The target is the molybdopterin synthase catalytic subunit from Viridiplantae.

Target sequence: MVGDDGDVVEIVEEVIDLKKYVDVVRDDGAGAIATFLGTTRDMFEDKRVLELRYEAYHAMALEHLRRICKVARSRWALTRIAIVHRIGVVGVGEESVLVAVSSVHRKESLHACEFLIDELKASVPIWKKEVYETGDAWKQNSEFLSRNSLVTTPAAVGGASDVARV

Starting binder sequence: GEEDLKEARKLHKELKKIGEKIMAIVDSDDEDDIKEKKKLLKEARKTRNKLREKAKGDPHLIYKADFLIEFLESQ

Predicted structure:
């Protein structure tokens, strides 16, 4: 099992310094860097989004990010990994997350990058409030709920919700 | 009421601290740490249950507490 090779995982409040994290994963022995940037869109379900507000269980989010990096390294030969998530207020068009992965050849970094963002979104203890012109809403992580707790309906006498196995 | 929500926020701070203690030993193979993690999980569940009683006026706080329990149990 491949151990930690200096992976960088961070939770920050400031605007993400994209060049910093791309440079962190740059390596003379790596011929590829793959990146993903999550940005705030201006519309959700016909509502105009003004901003996102992110909260996190900070220490636990960092540990989760470290663990998914270990999983990625168990699947692909990777050189370096950087993951940073921004918390607090993230405006329209601004980045909330960057994943950067380097590897000798492109397939490993592209596949790992996709895996990392998918796992991050599925289970990281970071959540967002979408702020609209017309109100706001905290968004639940539906994939995490479906993976871990979808069968907890003790009072459903009608039985309609007791078999939501996904 | 307002006093209930203040108590709920205290319980949430306690719950976060328990979660941090669990994560500090989550990967340990030591028998004492494994027992301590189970004890801490039971304490976390009790704290979350008290929080749910007090946090009626803040459904997002309840959601975060429930999320944390499921997250910790998945570790």
């Amino acid at each position: 099992m491949v151990g930690d090779d200096g992976d960088v995982v961070e939770i920050v409040e400031e605007v993400i310094d994209l060049k910093k994290y791309v440079d962190v994963v740059r390596d003379d022995g790596a011929g590829a860097i793959a990146t993903f940037l999550g940005t705030t869109r201006d519309m959700f379900e016909d509502k105009r989004v003004l901003e996102l507000r992110y909260e996190a269980y900070h220490a636990m989010a960092l540990e989760h990010l470290r663990r998914i990096c270990k999983v990625a390294r168990s699947r692909w030969a990777l050189t370096r990994i950087a993951i940073v998530h921004r918390i607090g207020v993230v405006g329209v068009g601004e980045e909330s997350v960057l994943v950067a992965v380097s590897s000798v050849h492109r397939k490993e970094s592209l596949h790992a990058c996709e895996f990392l963002i998918d796992e991050l979104k599925a289970s990281v203890p970071i959540w967002k409030k979408e702020v609209y012109e017309t109100g706001d809403a905290w968004k639940q992580n539906s994939e995490f709920l479906s993976r871990n707790s979808l069968v907890t309906t003790p009072a459903a006498v009608g039985g309609a919700s007791d078999v939501a196995r996904v | 009421g307002e006093e209930d929500l203040k108590e709920a926020r205290k319980l949430h701070k306690e719950l976060k601290k328990i979660g941090e203690k669990i994560m500090a030993i989550v990967d340990s193979d030591d028998e004492d740490d494994i027992k301590e993690k189970k004890k801490l999980l039971k304490e976390a569940r009790k704290t979350r249950n008290k929080l749910r009683e007090k946090a009626k006026g803040d459904p997002h706080l309840i959601y975060k507490a429930d999320f944390l329990i499921e997250f910790l149990e998945s570790q």

Every structure and binding outcome described here is a computed prediction, with no measurement behind it.

The first step makes two mutations in the binder's third helix, F to Q at position 67 and L to M at position 68. F67 rests on the target's V124, P125, W127 and F144, and L68 on its Y57 and M60. The pair is predicted to diminish binding, so the starting design remains the baseline. The binder shifts, with M68 keeping the leucine's partners while Q67 hydrogen-bonds to W127 and loses V124. A polar amide probably suits this hydrophobic patch poorly, though neither mutation is tested alone.

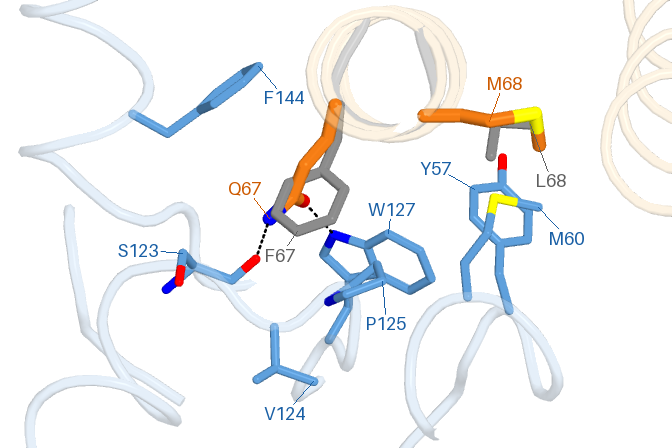
F to Q at 67 and L to M at 68 near the target's Y57, M60, W127 and F144, with old side chains gray, new ones orange and target residues blue. These views use one predicted model apiece and draw its polar contacts as dashes; some don't hold up in repeat predictions, and the text doesn't count them.

Next come V to I at position 26 and D to S at position 27, in a binder loop. V26 touches the target's R67, while D27 forms a salt bridge with it and lies near the like-charged E63. Predicted binding is essentially unchanged, and the baseline stands. Both new residues only graze R67. Relief from E63 may offset the lost bridge, or this loop may contribute little.

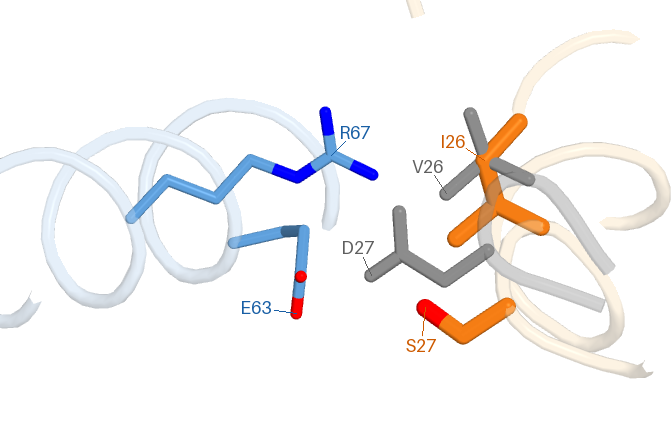
V to I at 26 and D to S at 27 beside the target's E63 and R67.

The third step changes F to I at position 71, where the binder's ring meets the target's M60, H64, P125 and F144. This is expected to help, and I71 enters the baseline. The isoleucine touches H64, S123 and P125, while the binder's M23 gains the target's H64 and its Y63 gains F144. The benefit may come from this resettling of neighbors more than from the side chain itself.

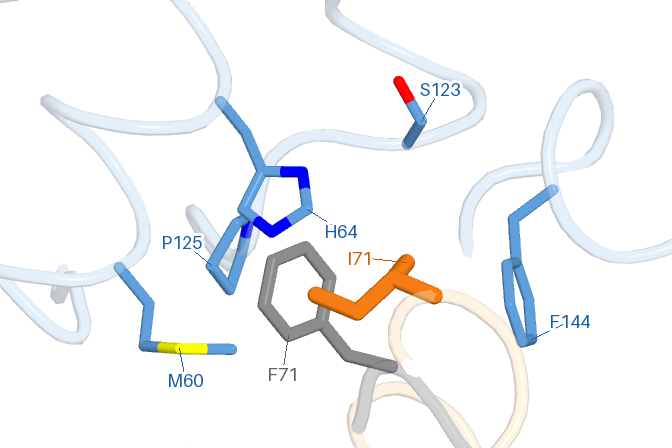
F to I at 71 among the target's M60, H64, P125 and F144.

Y to F at position 63 is then combined with S to R at position 74. The binder's Y63 lies against the target's W127, Q140 and F144 and hydrogen-bonds to the N141 backbone, whereas S74 has no lasting partner. Together the mutations are predicted to boost binding, and both are carried forward. F63 nestles among W127, W138, K139 and Q140, and R74 reaches F144, hydrogen-bonding to its backbone. Either a better-seated ring or the longer reach could be responsible.

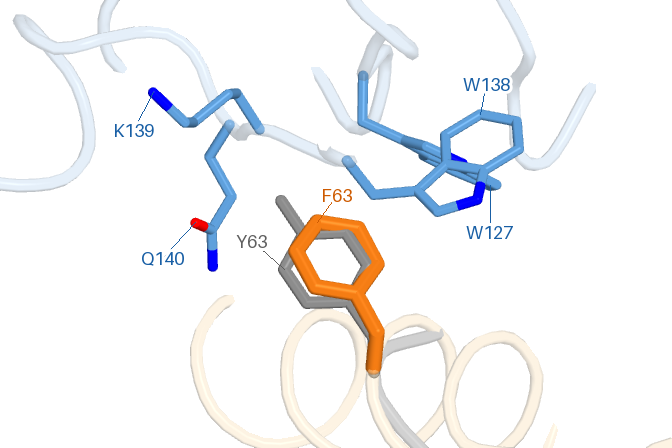
Y to F at 63 with the target's W127, W138, K139 and Q140.

The following step pairs M to L at position 23 with E to F at position 70. In the binder's first helix, M23 spans the target's M60, H64 and R67, and in the third, E70 leans on F144. The pair is expected to hurt badly and is dropped. F70 adds the target's L145 and L150, but L23 loses R67 and the binder's R74 loses its backbone hydrogen bond. Extra hydrophobic contact apparently cannot compensate, though the blame cannot be divided.

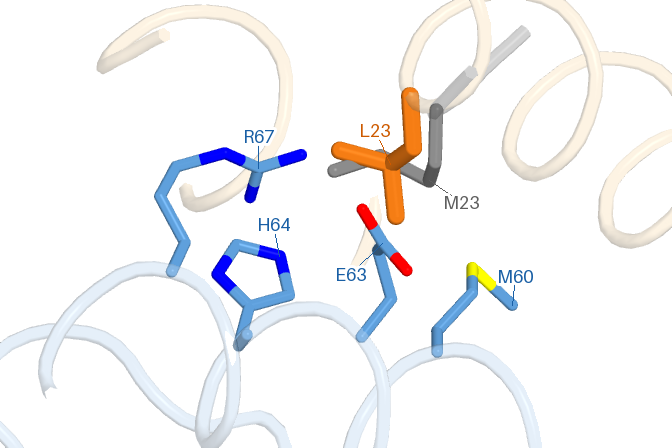
M to L at 23 near the target's M60, E63, H64 and R67.

The sixth step mutates F to H at position 67, whose ring now touches the target's P125, W127, Q140 and F144. Predicted binding diminishes sharply, and F67 stays. Histidine retains the other partners but loses P125. As with glutamine, the likely trouble is a more polar side chain on a hydrophobic surface.

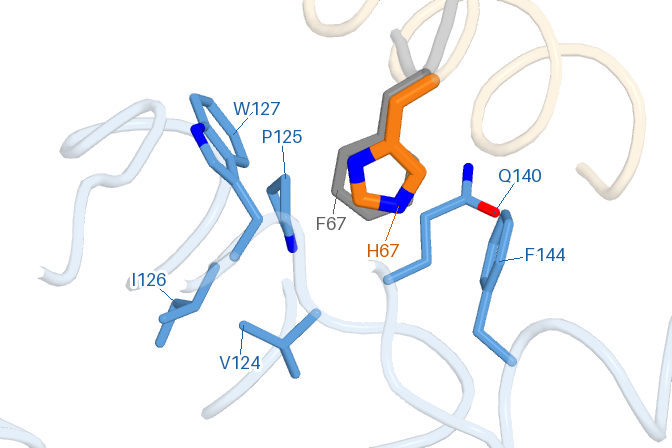
F to H at 67 against the target's P125, W127, Q140 and F144.

Attention moves to H to V at position 60. This binder histidine hydrogen-bonds to the target's E55 and lies against W138. A large loss of binding is predicted, leaving the baseline as it is. Valine still touches W138 but cannot make the hydrogen bond, and the binder's K64 pairs with E55 instead. The site seems to want a ring that also offers a polar group.

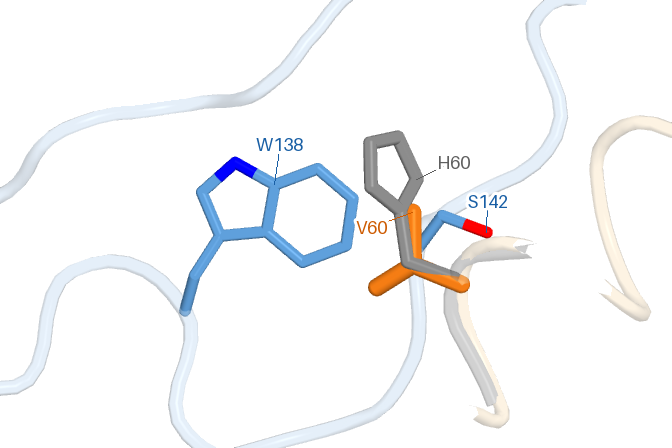
H to V at 60 beside the target's W138.

With F to M at position 63, the binder exchanges the ring seated among the target's W127, W138, K139 and Q140. The mutation is expected to hurt and is not kept. Methionine touches only W127, suggesting that a flexible chain cannot cover the surface a broad, flat ring does.

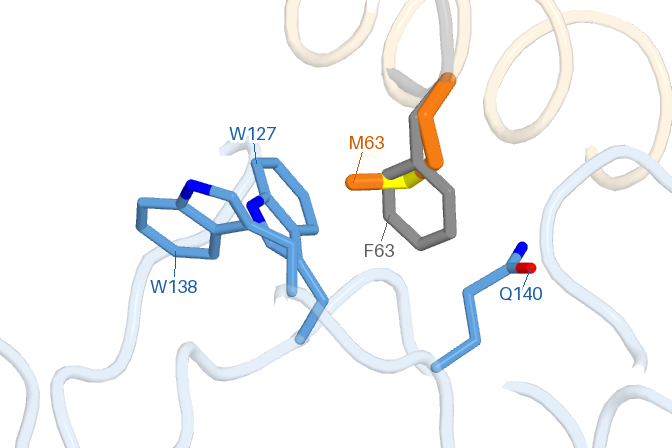
F to M at 63 near the target's W127, W138 and Q140.

The ninth step is K to E at position 64. The binder's lysine lies along the target's W127, and its backbone hydrogen-bonds to Y57. The charge reversal is predicted to diminish binding greatly, so K64 remains. Both contacts survive, but the new carboxylate sits near the target's E55. Repulsion is the probable cause, even though the lysine forms no salt bridge there in this baseline.

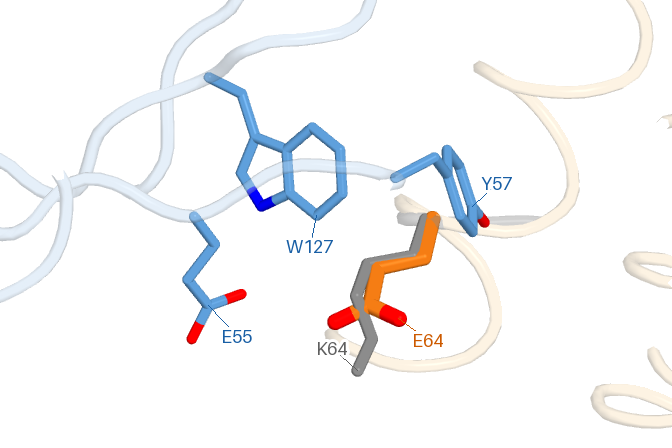
K to E at 64 with the target's E55, Y57 and W127.

I to A at position 71 shortens a binder side chain that currently touches the target's P125 and F144. This is expected to hurt considerably, and the baseline holds. Alanine keeps F144 but no longer reaches P125, probably leaving a gap that a larger hydrophobic group fills.

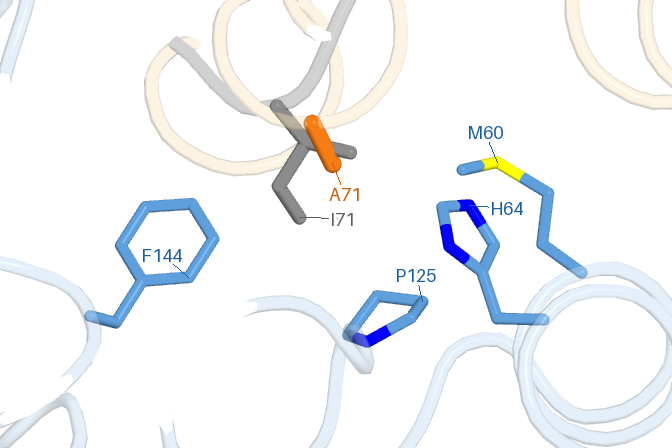
I to A at 71 near the target's H64, P125 and F144.

Another step joins I to L at position 71 with R to E at position 74. The binder's I71 touches the target's P125 and F144, and its R74 holds F144 through both packing and a backbone hydrogen bond. Predicted binding falls steeply, and neither mutation is retained. The variant has no reliably modelled placement, so contacts cannot explain the result. Glutamate cannot donate arginine's hydrogen bond, but leucine's different branching could also matter.

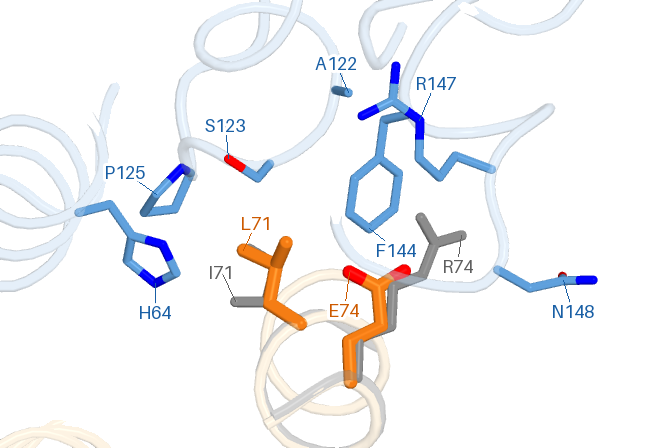
I to L at 71 and R to E at 74, overlaid on the earlier pose near the target's P125, F144 and R147.

The twelfth step makes K to E at position 16 and R to H at position 74. The binder's K16 rests against the target's Y57, and R74 against F144. The pair is predicted to leave binding about level, and the baseline is unchanged. E16 still touches Y57, while H74 trades F144 for N148. Unless the effects cancel, neither the positive charge at 16 nor the arginine's hydrogen bond appears essential.

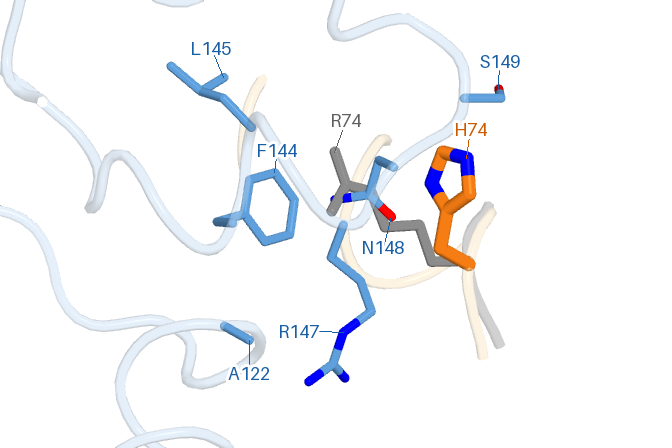
R to H at 74 near the target's F144, R147 and N148.

K to M at position 16 then accompanies H to L at position 60. The binder's K16 contacts the target's Y57, and its H60 engages E55 and W138. The combination is expected to hurt severely and is set aside. No trustworthy pose emerges, so there are no new contacts to read. The earlier valine result casts suspicion on losing the histidine, without clearing M16.

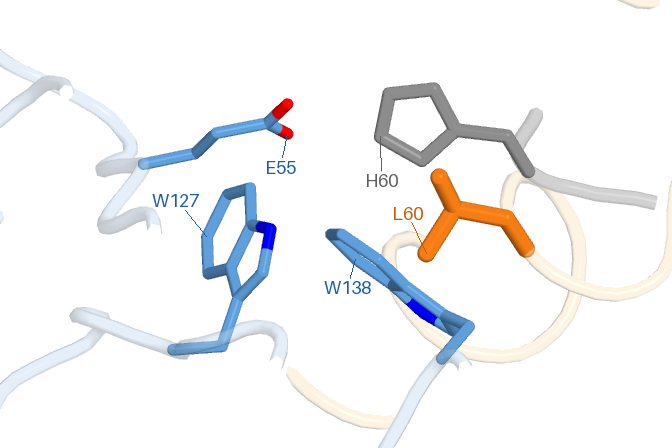
H to L at 60 with the target's E55, W127 and W138.

I to F at position 71 restores the binder's original residue in place of the isoleucine touching the target's P125 and F144. The mutation is predicted to boost binding and becomes part of the baseline. F71 meets H64 and P125, and the binder's F67 gains the target's I126. The opposite swap was favored earlier, before F63 and R74 arrived, so the preference probably depends on these neighbors. The contacts alone do not explain the reversal.

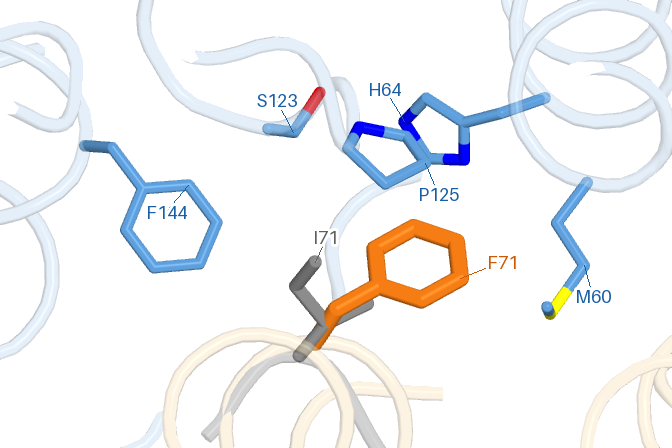
I to F at 71 among the target's M60, H64, P125 and F144.

The fifteenth step changes L to Y at position 68, where the binder's leucine lies against the target's Y57 and M60. It is expected to hurt markedly, and L68 stays. Tyrosine keeps both partners, but in the binder's first helix E20 loses the target's A59 and M60, and M23 loses E63. The bulkier ring may wedge that helix away.

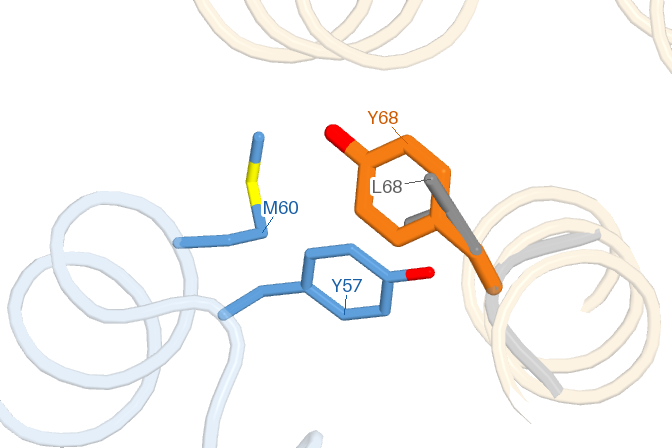
L to Y at 68 against the target's Y57 and M60.

The best design overall is the baseline from step fourteen. It differs from the start only by F63 and R74, yet it has a confidently modelled interface and is predicted to bind far better.

Final binder sequence: GEEDLKEARKLHKELKKIGEKIMAIVDSDDEDDIKEKKKLLKEARKTRNKLREKAKGDPHLIFKADFLIEFLERQ

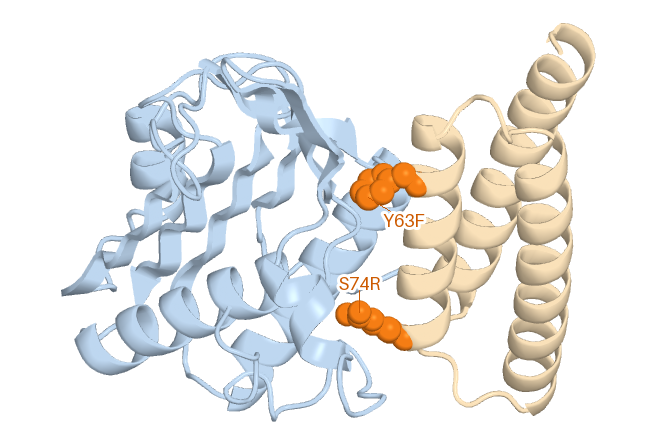
The final complex, with the target pale blue, the binder pale orange and the side chains that differ from the start as orange spheres.

For this target, the predictions favor an interface carried by the binder's third helix. Phenylalanines at binder positions 63 and 67 cover the target's surface around W127, and position 71 needs a sizable hydrophobic group against P125, with phenylalanine preferred once F63 and R74 are present. Position 68 suits a compact leucine against the target's Y57 and M60. Near the target's E55, the binder does best with a hydrogen-bonding histidine at 60 and lysine at 64. Arginine at 74 reaches the target's F144, though this position, like 16, 26 and 27, appears to tolerate some change.

The predictions disfavor polar residues at binder position 67, aliphatic replacements at 60 or 63, negative charge at 64, a bulky ring at 68 and a tiny side chain at 71. The combinations of L23 with F70 and L71 with E74 are also expected to hurt.